Client: How does a binder grip a site that combines greasy helical side chains with charged and aromatic residues on strands and a loop? My target is a DUF3006 domain-containing protein from Nanoarchaeota, possibly just one domain of it.

Target sequence: MYESFDYIKEGIIYGKIKNIMKDKVIIEISGKEYAFDKPVDINKLNLGDYVRFYMKNNNIIYIEKISQNLYENIKKILESLNE

Starting minibinder, 94 residues: SLKRLLKKILKLKEEINSAKAKRPMTAAEVRKAMKEIGKEVEKLKADPANAEIDRLYREWVQAFEDAGGNPNDTNFNMAYDRLEWAVIQQMIRQ

A model of the two together, with the target as the first chain:
Amino acid sequence: MYESFDYIKEGIIYGKIKNIMKDKVIIEISGKEYAFDKPVDINKLNLGDYVRFYMKNNNIIYIEKISQNLYENIKKILESLNE
Amino acid sequence: SLKRLLKKILKLKEEINSAKAKRPMTAAEVRKAMKEIGKEVEKLKADPANAEIDRLYREWVQAFEDAGGNPNDTNFNMAYDRLEWAVIQQMIRQ
């Protein structure tokens, strides 16, 4: 069973698509896998894609593919804010 | 700097969205924090490369007022996302 992502109530999250199932999409976020109901625009995405998505009440409101290079740069920027 | 701006944006977002807040932020407290963010935006707008950040900051403030100061308003939170993304994109371009 996959965990529900409840770290924040609403906002932008970055991750990697790990699996696309009949009713769910599995996204890796910070090394853990979480399940979300499939959003309407999931058909544009593939297994292994890096994504940014806007979440509200555990639902993906919109999701879009980003490049691996962009994902890694965002990760570096966000990590730098803790120093 | 863009880093300081992003840090303030994300910190306010966390404070607004805290699941365990015993006393949620008032509209006045949010406006005060938004003004502090505006000071960082003013420092940046001298560079025309940051014009989109200035525009999105003003739209974000307007969206909060259009929501009657309700920080749970969807349009406000989407404007928040657009501003946050623009700052991140600009940091990557540098």
């Amino acid at each position: 069973m996959y965990e529900s992502f409840d770290y924040i109530k609403e906002g932008i999250i970055y991750g990697k698509i790990k699996n696309i199932m009949k009713d769910k999409v599995i996204i890796e976020i910070s090394g853990k896998e979480y399940a979300f109901d499939k959003p309407v625009d999931i058909n544009k995405l593939n297994l292994g894609d890096y994504v940014r998505f806007y979440m509200k009440n555990n639902n993906i409101i919109y999701i879009e593919k980003i490049s691996q290079n962009l994902y890694e740069n965002i990760k570096k920027i966000l990590e730098s804010l803790n120093e | 700097s863009l880093k300081r701006l992003l840090k303030k944006i994300l910190k306010l977002k966390e404070e607004i969205n805290s699941a365990k807040a015993k006393r949620p932020m008032t509209a006045a407290e949010v406006r005060k924090a938004m003004k502090e963010i505006g000071k960082e935006v003013e420092k940046l707008k001298a560079d025309p490369a940051n014009a989109e950040i200035d525009r999105l900051y003003r739209e974000w403030v307007q969206a909060f007022e259009d929501a009657g100061g309700n920080p749970n308003d969807t349009n406000f939170n989407m404007a928040y996302d657009r501003l946050e993304w623009a700052v991140i994109q600009q940091m990557i371009r540098q």

Consultant: It needs both nonpolar and polar partners. Initially, the binder's first helix sets Lys3 against target Ser80 and Leu81. On its fourth helix, Trp85 lies against target Tyr14, Arg52, Leu70 and Ile74, Met91 and Ile92 cover target Ile77, and Thr74, Asn77 and Asp81 face the strands. All structures and binding effects here are computed, and none of these binders has been made or tested.

Client: The first trial changes binder leucine 6 to arginine, leucine 10 to valine and aspartate 81 to phenylalanine. What happens?

Consultant: Leu6 rests on target Leu81, and Leu10 grazes target Leu78 and Leu81. Binder Asp81 touches target Ile12 and Tyr54, forms a salt bridge with Arg52 and hydrogen-bonds to Tyr62. Predicted affinity falls sharply, and no reliable pose emerges. Losing the aspartate's polar bonds may contribute, but the swaps cannot be separated.

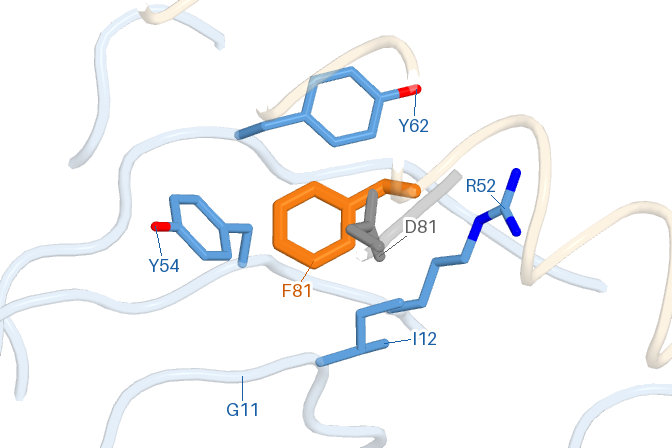
Aspartate 81 to phenylalanine beside target Gly11, Ile12, Arg52, Tyr54 and Tyr62, with the old side chain gray, the new one orange and target residues blue. In every panel, a dashed line is a polar contact in that particular model; the discussion ignores those that don't recur across predictions.

Client: What about lysine 13 to serine, in the first helix?

Consultant: Lys13 only brushes target Glu10, Gly11 and Ile12. Predicted affinity holds about level, so the starting sequence remains the working design. Ser13 has no lasting contact, though binder Ala19 gains a backbone bond to target Tyr7 and binder Asn77 reaches target Tyr54. The lysine seems dispensable.

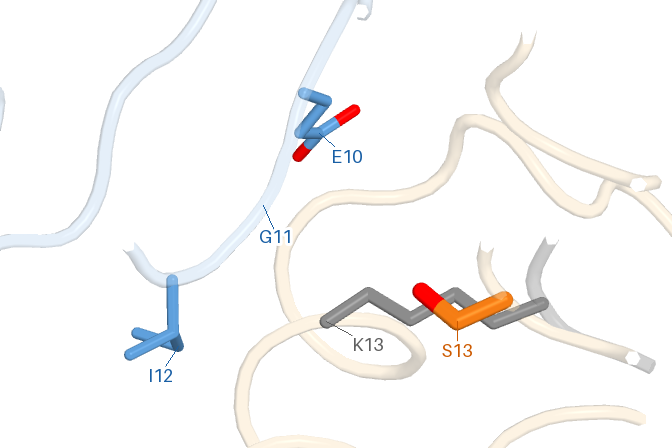
Lysine 13 to serine, near target Glu10, Gly11 and Ile12.

Client: And threonine 74 to aspartate?

Consultant: Thr74 hydrogen-bonds to target Lys56. There is little change in predicted affinity, and the swap is not kept. Asp74 forms a salt bridge with that lysine but sits near the target's negative Glu10, so attraction and repulsion may cancel.

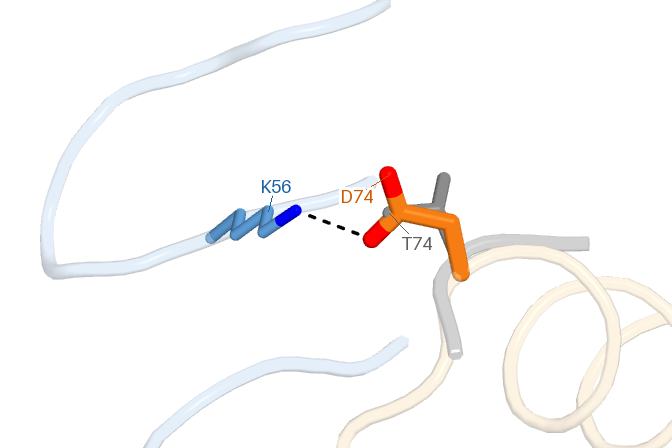
Threonine 74 to aspartate, with target Lys56.

Client: How do leucine 6 to lysine, glutamate 84 to lysine and isoleucine 92 to phenylalanine fare together?

Consultant: Leu6 contacts target Leu81, Glu84 skims target Tyr14, and Ile92 sits against target Asn73 and Ile77. Predicted affinity falls steeply, leaving no trustworthy pose. Added charge or a bulky ring might disturb the fit against the target's helical surface, but no single swap can be blamed.

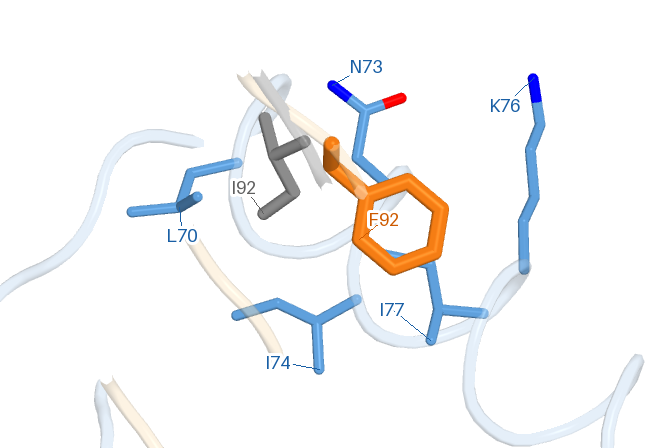
Isoleucine 92 to phenylalanine, overlaid on the earlier design's pose near target Asn73, Ile74 and Ile77.

Client: What does asparagine 17 to glutamine do?

Consultant: Asn17, at the end of the first helix, scarcely reaches target Glu10. Predicted affinity rises, and this becomes the working design. Gln17 hydrogen-bonds to the backbone of target Lys9 and Glu10. Its extra methylene probably brings the amide within reach.

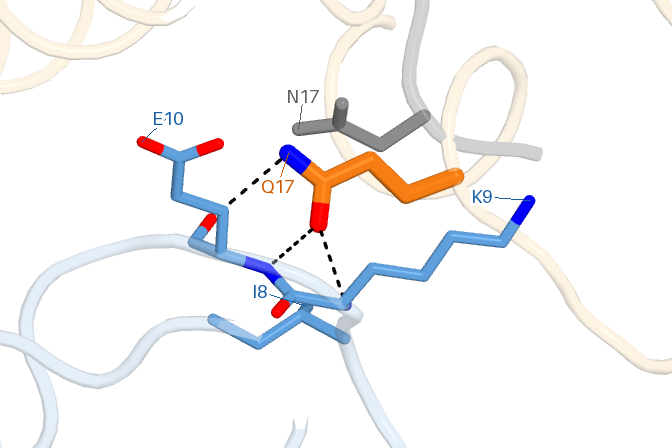
Asparagine 17 to glutamine, beside target Ile8, Lys9 and Glu10.

Client: Next come glutamine 17 to phenylalanine, serine 18 to glycine and methionine 78 to isoleucine.

Consultant: Gln17 makes those bonds, loop residue Ser18 has no stable partner, and Met78 leans on target Tyr54. With this set, predicted affinity falls. Phe17 bonds to target Lys9 only through its backbone, Gly18 grazes target Tyr7 and Ile8, and Ile78 loses contact. Losing either the amide or the methionine's packing could be responsible, as could glycine's flexibility.

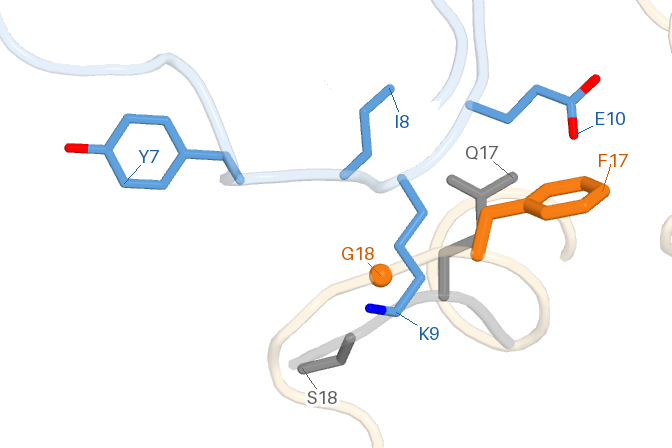
Glutamine 17 to phenylalanine and serine 18 to glycine, with target Tyr7, Ile8, Lys9 and Glu10.

Client: What of lysine 7 to methionine, aspartate 81 to arginine and isoleucine 92 to tryptophan?

Consultant: Lys7 lightly touches target Leu81, binder Asp81 lies on target Ile12 and Tyr54, and Ile92 meets target Asn73 and Ile77. Predicted affinity falls a long way, with no dependable pose. Arginine might repel target Arg52, and tryptophan might crowd the target's helix, though neither effect is isolated.

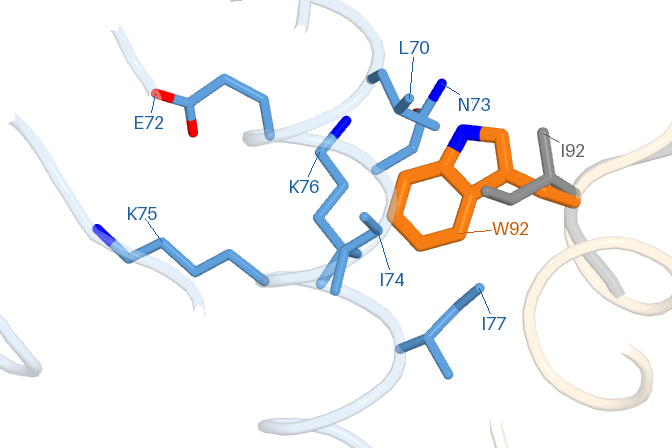
Isoleucine 92 to tryptophan, overlaid on the earlier design's pose near target Asn73, Lys76 and Ile77.

Client: And alanine 19 to lysine, tryptophan 60 to phenylalanine and glutamine 89 to leucine?

Consultant: Neither Ala19, in a loop, nor Trp60, in the third helix, holds a target contact, while Gln89 brushes target Leu70. Predicted affinity rises, and all three enter the working design. Lys19 lies along target Asp6, Tyr7, Ile8 and Lys9, bonding backbone to backbone with Tyr7. Binder Ile16 and Gln17 now bond to target Lys9 through their backbones, replacing Gln17's side-chain bond to it. Phe60 still has no contact and Leu89 stays marginal, so the loop contacts are a plausible explanation, but the gain belongs to the set.

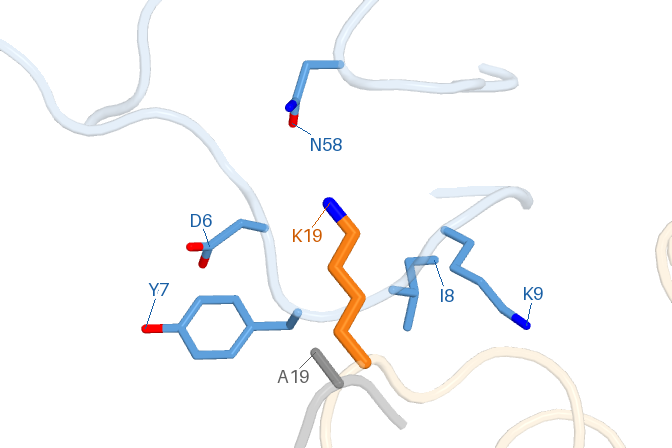
Alanine 19 to lysine, with target Asp6, Tyr7, Ile8 and Lys9.

Client: Another trial combines lysine 19 to isoleucine, threonine 74 to valine and isoleucine 88 to phenylalanine.

Consultant: Lys19 lines that target loop, Thr74 now hydrogen-bonds to target Glu10 and Lys56, and Ile88 skims target Tyr14, Ile74 and Ile77. Predicted affinity falls heavily, and the binder cannot be placed with confidence. Removing two polar interface side chains may matter, as may the added ring.

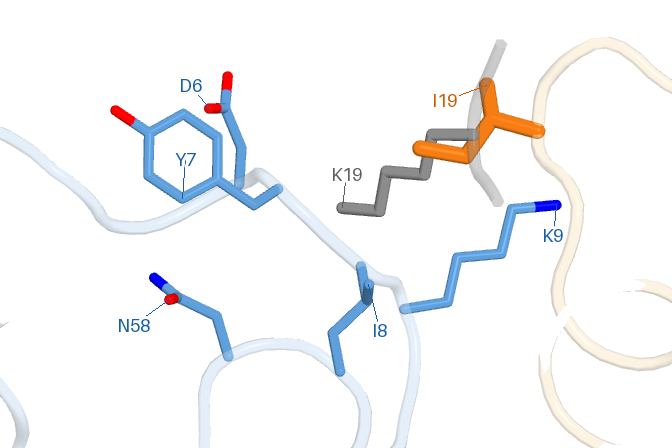
Lysine 19 to isoleucine, near target Asp6, Tyr7, Ile8 and Lys9.

Client: How about asparagine 72 to tyrosine?

Consultant: This loop asparagine hydrogen-bonds to target Lys9. Here predicted affinity falls. Tyr72 makes only glancing contact with target Lys9 and Glu10, and binder Ile16 loses its bond to that lysine. The small amide probably helps position it.

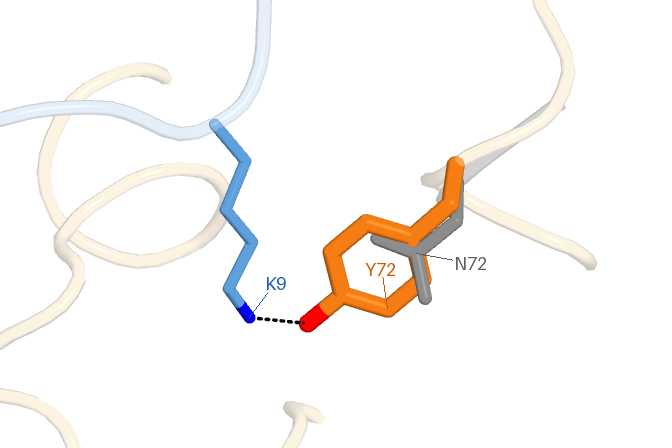
Asparagine 72 to tyrosine, beside target Lys9.

Client: What follows from leucine 10 to lysine?

Consultant: Leu10 sits at the fringe of target Leu78 and Leu81. Predicted affinity is essentially unchanged, so the leucine stays. Lys10 settles against both, presumably using its hydrocarbon stem, but bonds from binder Lys19 and Asn72 to the target loop disappear, perhaps offsetting that.

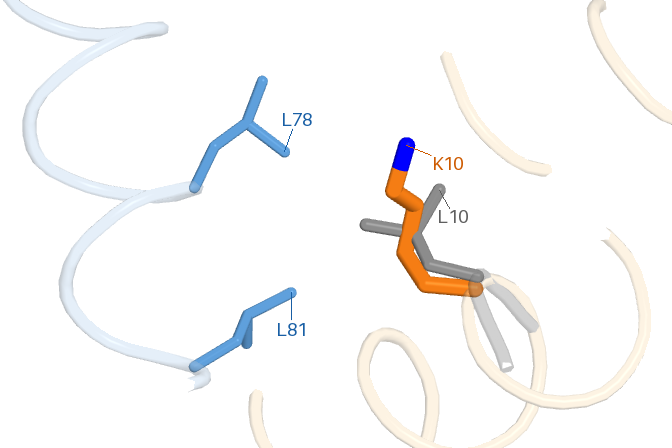
Leucine 10 to lysine, with target Leu78 and Leu81.

Client: And leucine 10 to proline?

Consultant: The same light contacts are at stake. Predicted affinity falls drastically, with no credible pose. Since lysine is tolerated here, the likely cause is proline distorting the first helix, as it lacks the backbone hydrogen that helical bonding needs.

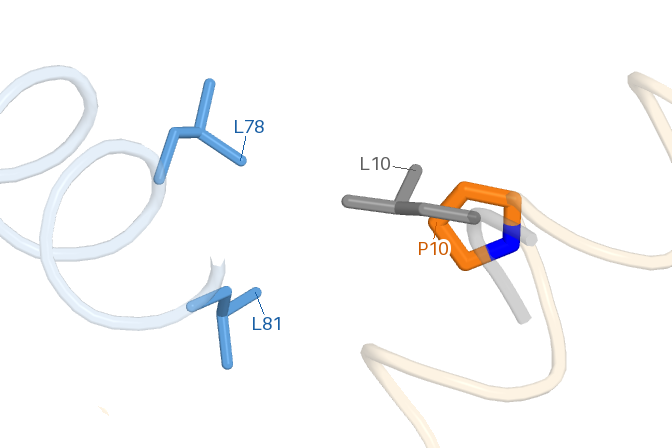
Leucine 10 to proline, with target Leu78 and Leu81.

Client: What happens with asparagine 77 to phenylalanine?

Consultant: Asn77 rests against target Glu10. The swap brings a large fall in predicted affinity. Phe77 keeps that contact and adds target Tyr54, while binder Asp81 regains its salt bridge to target Arg52. However, binder Ile16 and Gln17 lose their backbone bonds to target Lys9, suggesting that the ring shifts the binder away from the loop.

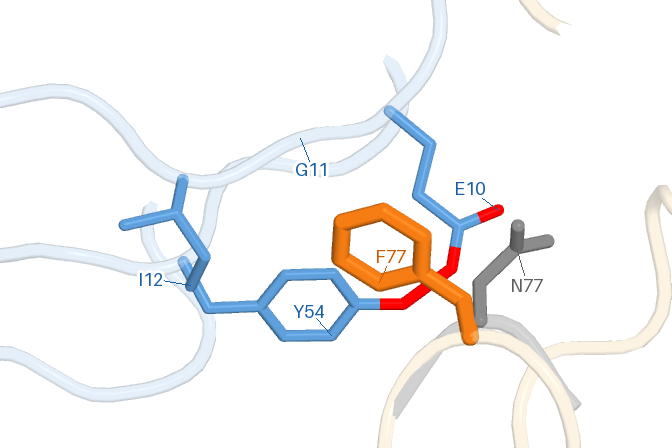
Asparagine 77 to phenylalanine, among target Glu10, Gly11, Ile12 and Tyr54.

Client: How does lysine 19 to glutamate compare?

Consultant: Lys19 spans target Asp6 through Lys9. On reversing its charge, predicted affinity falls. Glu19 touches only target Lys9, which loses bonds to binder Ile16, Gln17 and Asn72. Repulsion from target Asp6 is a reasonable inference, and this lone swap supports a role for Lys19 itself.

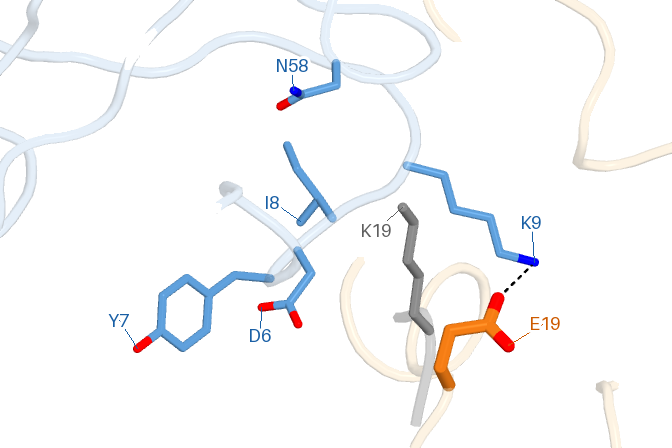
Lysine 19 to glutamate, near target Asp6, Tyr7, Ile8 and Lys9.

Client: And isoleucine 16 to lysine?

Consultant: Ile16, in the first helix, bonds to target Lys9 through its backbone. Predicted affinity falls sharply. Lys16 has no lasting contact, and binder Gln17 and Lys19 lose their backbone bonds to the target loop. The isoleucine side chain may brace this part of the binder from within.

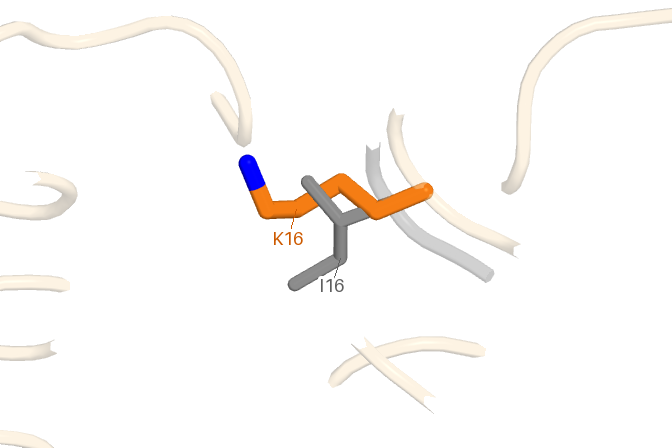
Isoleucine 16 to lysine, with no target residue close enough to draw.

Client: What about tyrosine 80 to glycine?

Consultant: Tyr80, in the fourth helix, has no persistent target contact. Predicted affinity rises, and the swap joins the working design. Gly80 has no contact either, although binder Met78 now reaches target Tyr62. Removing bulk might let the helix settle differently, but the contacts do not really explain the gain.

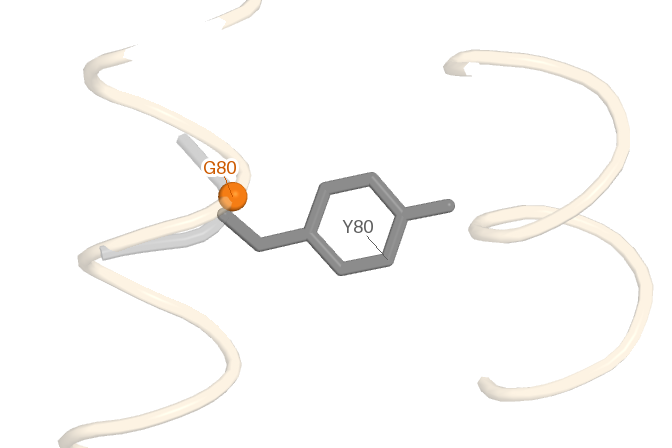
Tyrosine 80 to glycine, with no target residue close enough to draw.

Client: What does threonine 74 to valine do alone?

Consultant: Thr74 hydrogen-bonds to target Glu10 and Lys56. Predicted affinity falls steeply. Val74 merely rests against that lysine, and binder Ile16 and Gln17 lose their backbone bonds to target Lys9. Valine has nearly threonine's shape without the hydroxyl, and aspartate is tolerated in the starting design, so polar bonding is probably what matters.

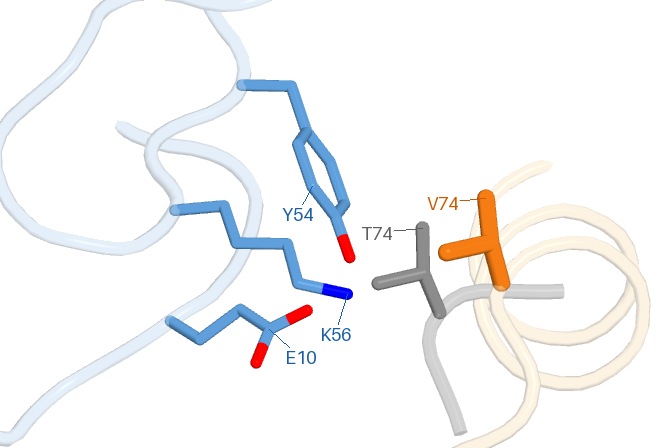
Threonine 74 to valine, beside target Glu10, Tyr54 and Lys56.

Client: Which design comes out best overall?

Consultant: The one carrying asparagine 17 to glutamine, alanine 19 to lysine, tryptophan 60 to phenylalanine, tyrosine 80 to glycine and glutamine 89 to leucine. Its predicted affinity is far above the start's, and its interface is modelled with confidence.

Final sequence: SLKRLLKKILKLKEEIQSKKAKRPMTAAEVRKAMKEIGKEVEKLKADPANAEIDRLYREFVQAFEDAGGNPNDTNFNMAGDRLEWAVILQMIRQ

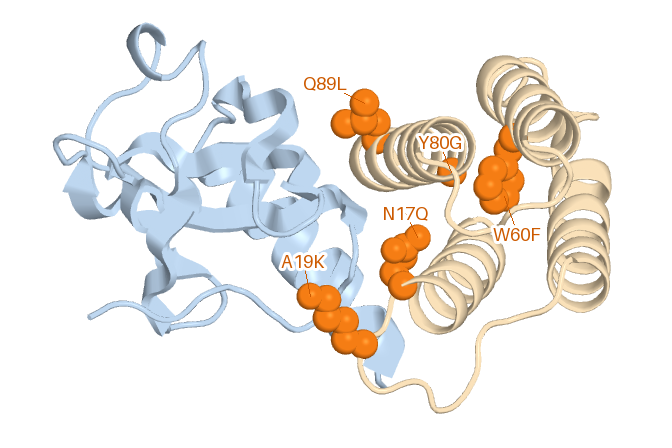
The whole final complex, with the target pale blue, the binder pale orange and side chains that differ from the start as orange spheres.

Client: So what does this target want from a binder?

Consultant: The predictions favor a polar grip on the target's stretch from Asp6 to Glu10. On the binder, that means a glutamine at 17 to reach the target backbone, a lysine at 19, which ends up salt-bridged to target Asp6, a small amide at 72 and a supporting isoleucine at 16. Position 74 needs a polar partner for target Lys56.

The favored design also keeps Met78 and Asp81 on the target's strands, Trp85 between strands and helix, and Leu6, Met91 and Ile92 on its helical surface, although no single swap tests these. Glycine is preferred to tyrosine at binder position 80, for uncertain reasons.

The predictions argue against proline at binder position 10, lysine at 16, negative charge at 19, aromatic rings at 72 or 77, and valine at 74. Charge at 6 and bulk at 81 or 92 are suspect, but appear only in combinations. Above all, they disfavor extra packing that costs hydrogen bonds to the target's loop.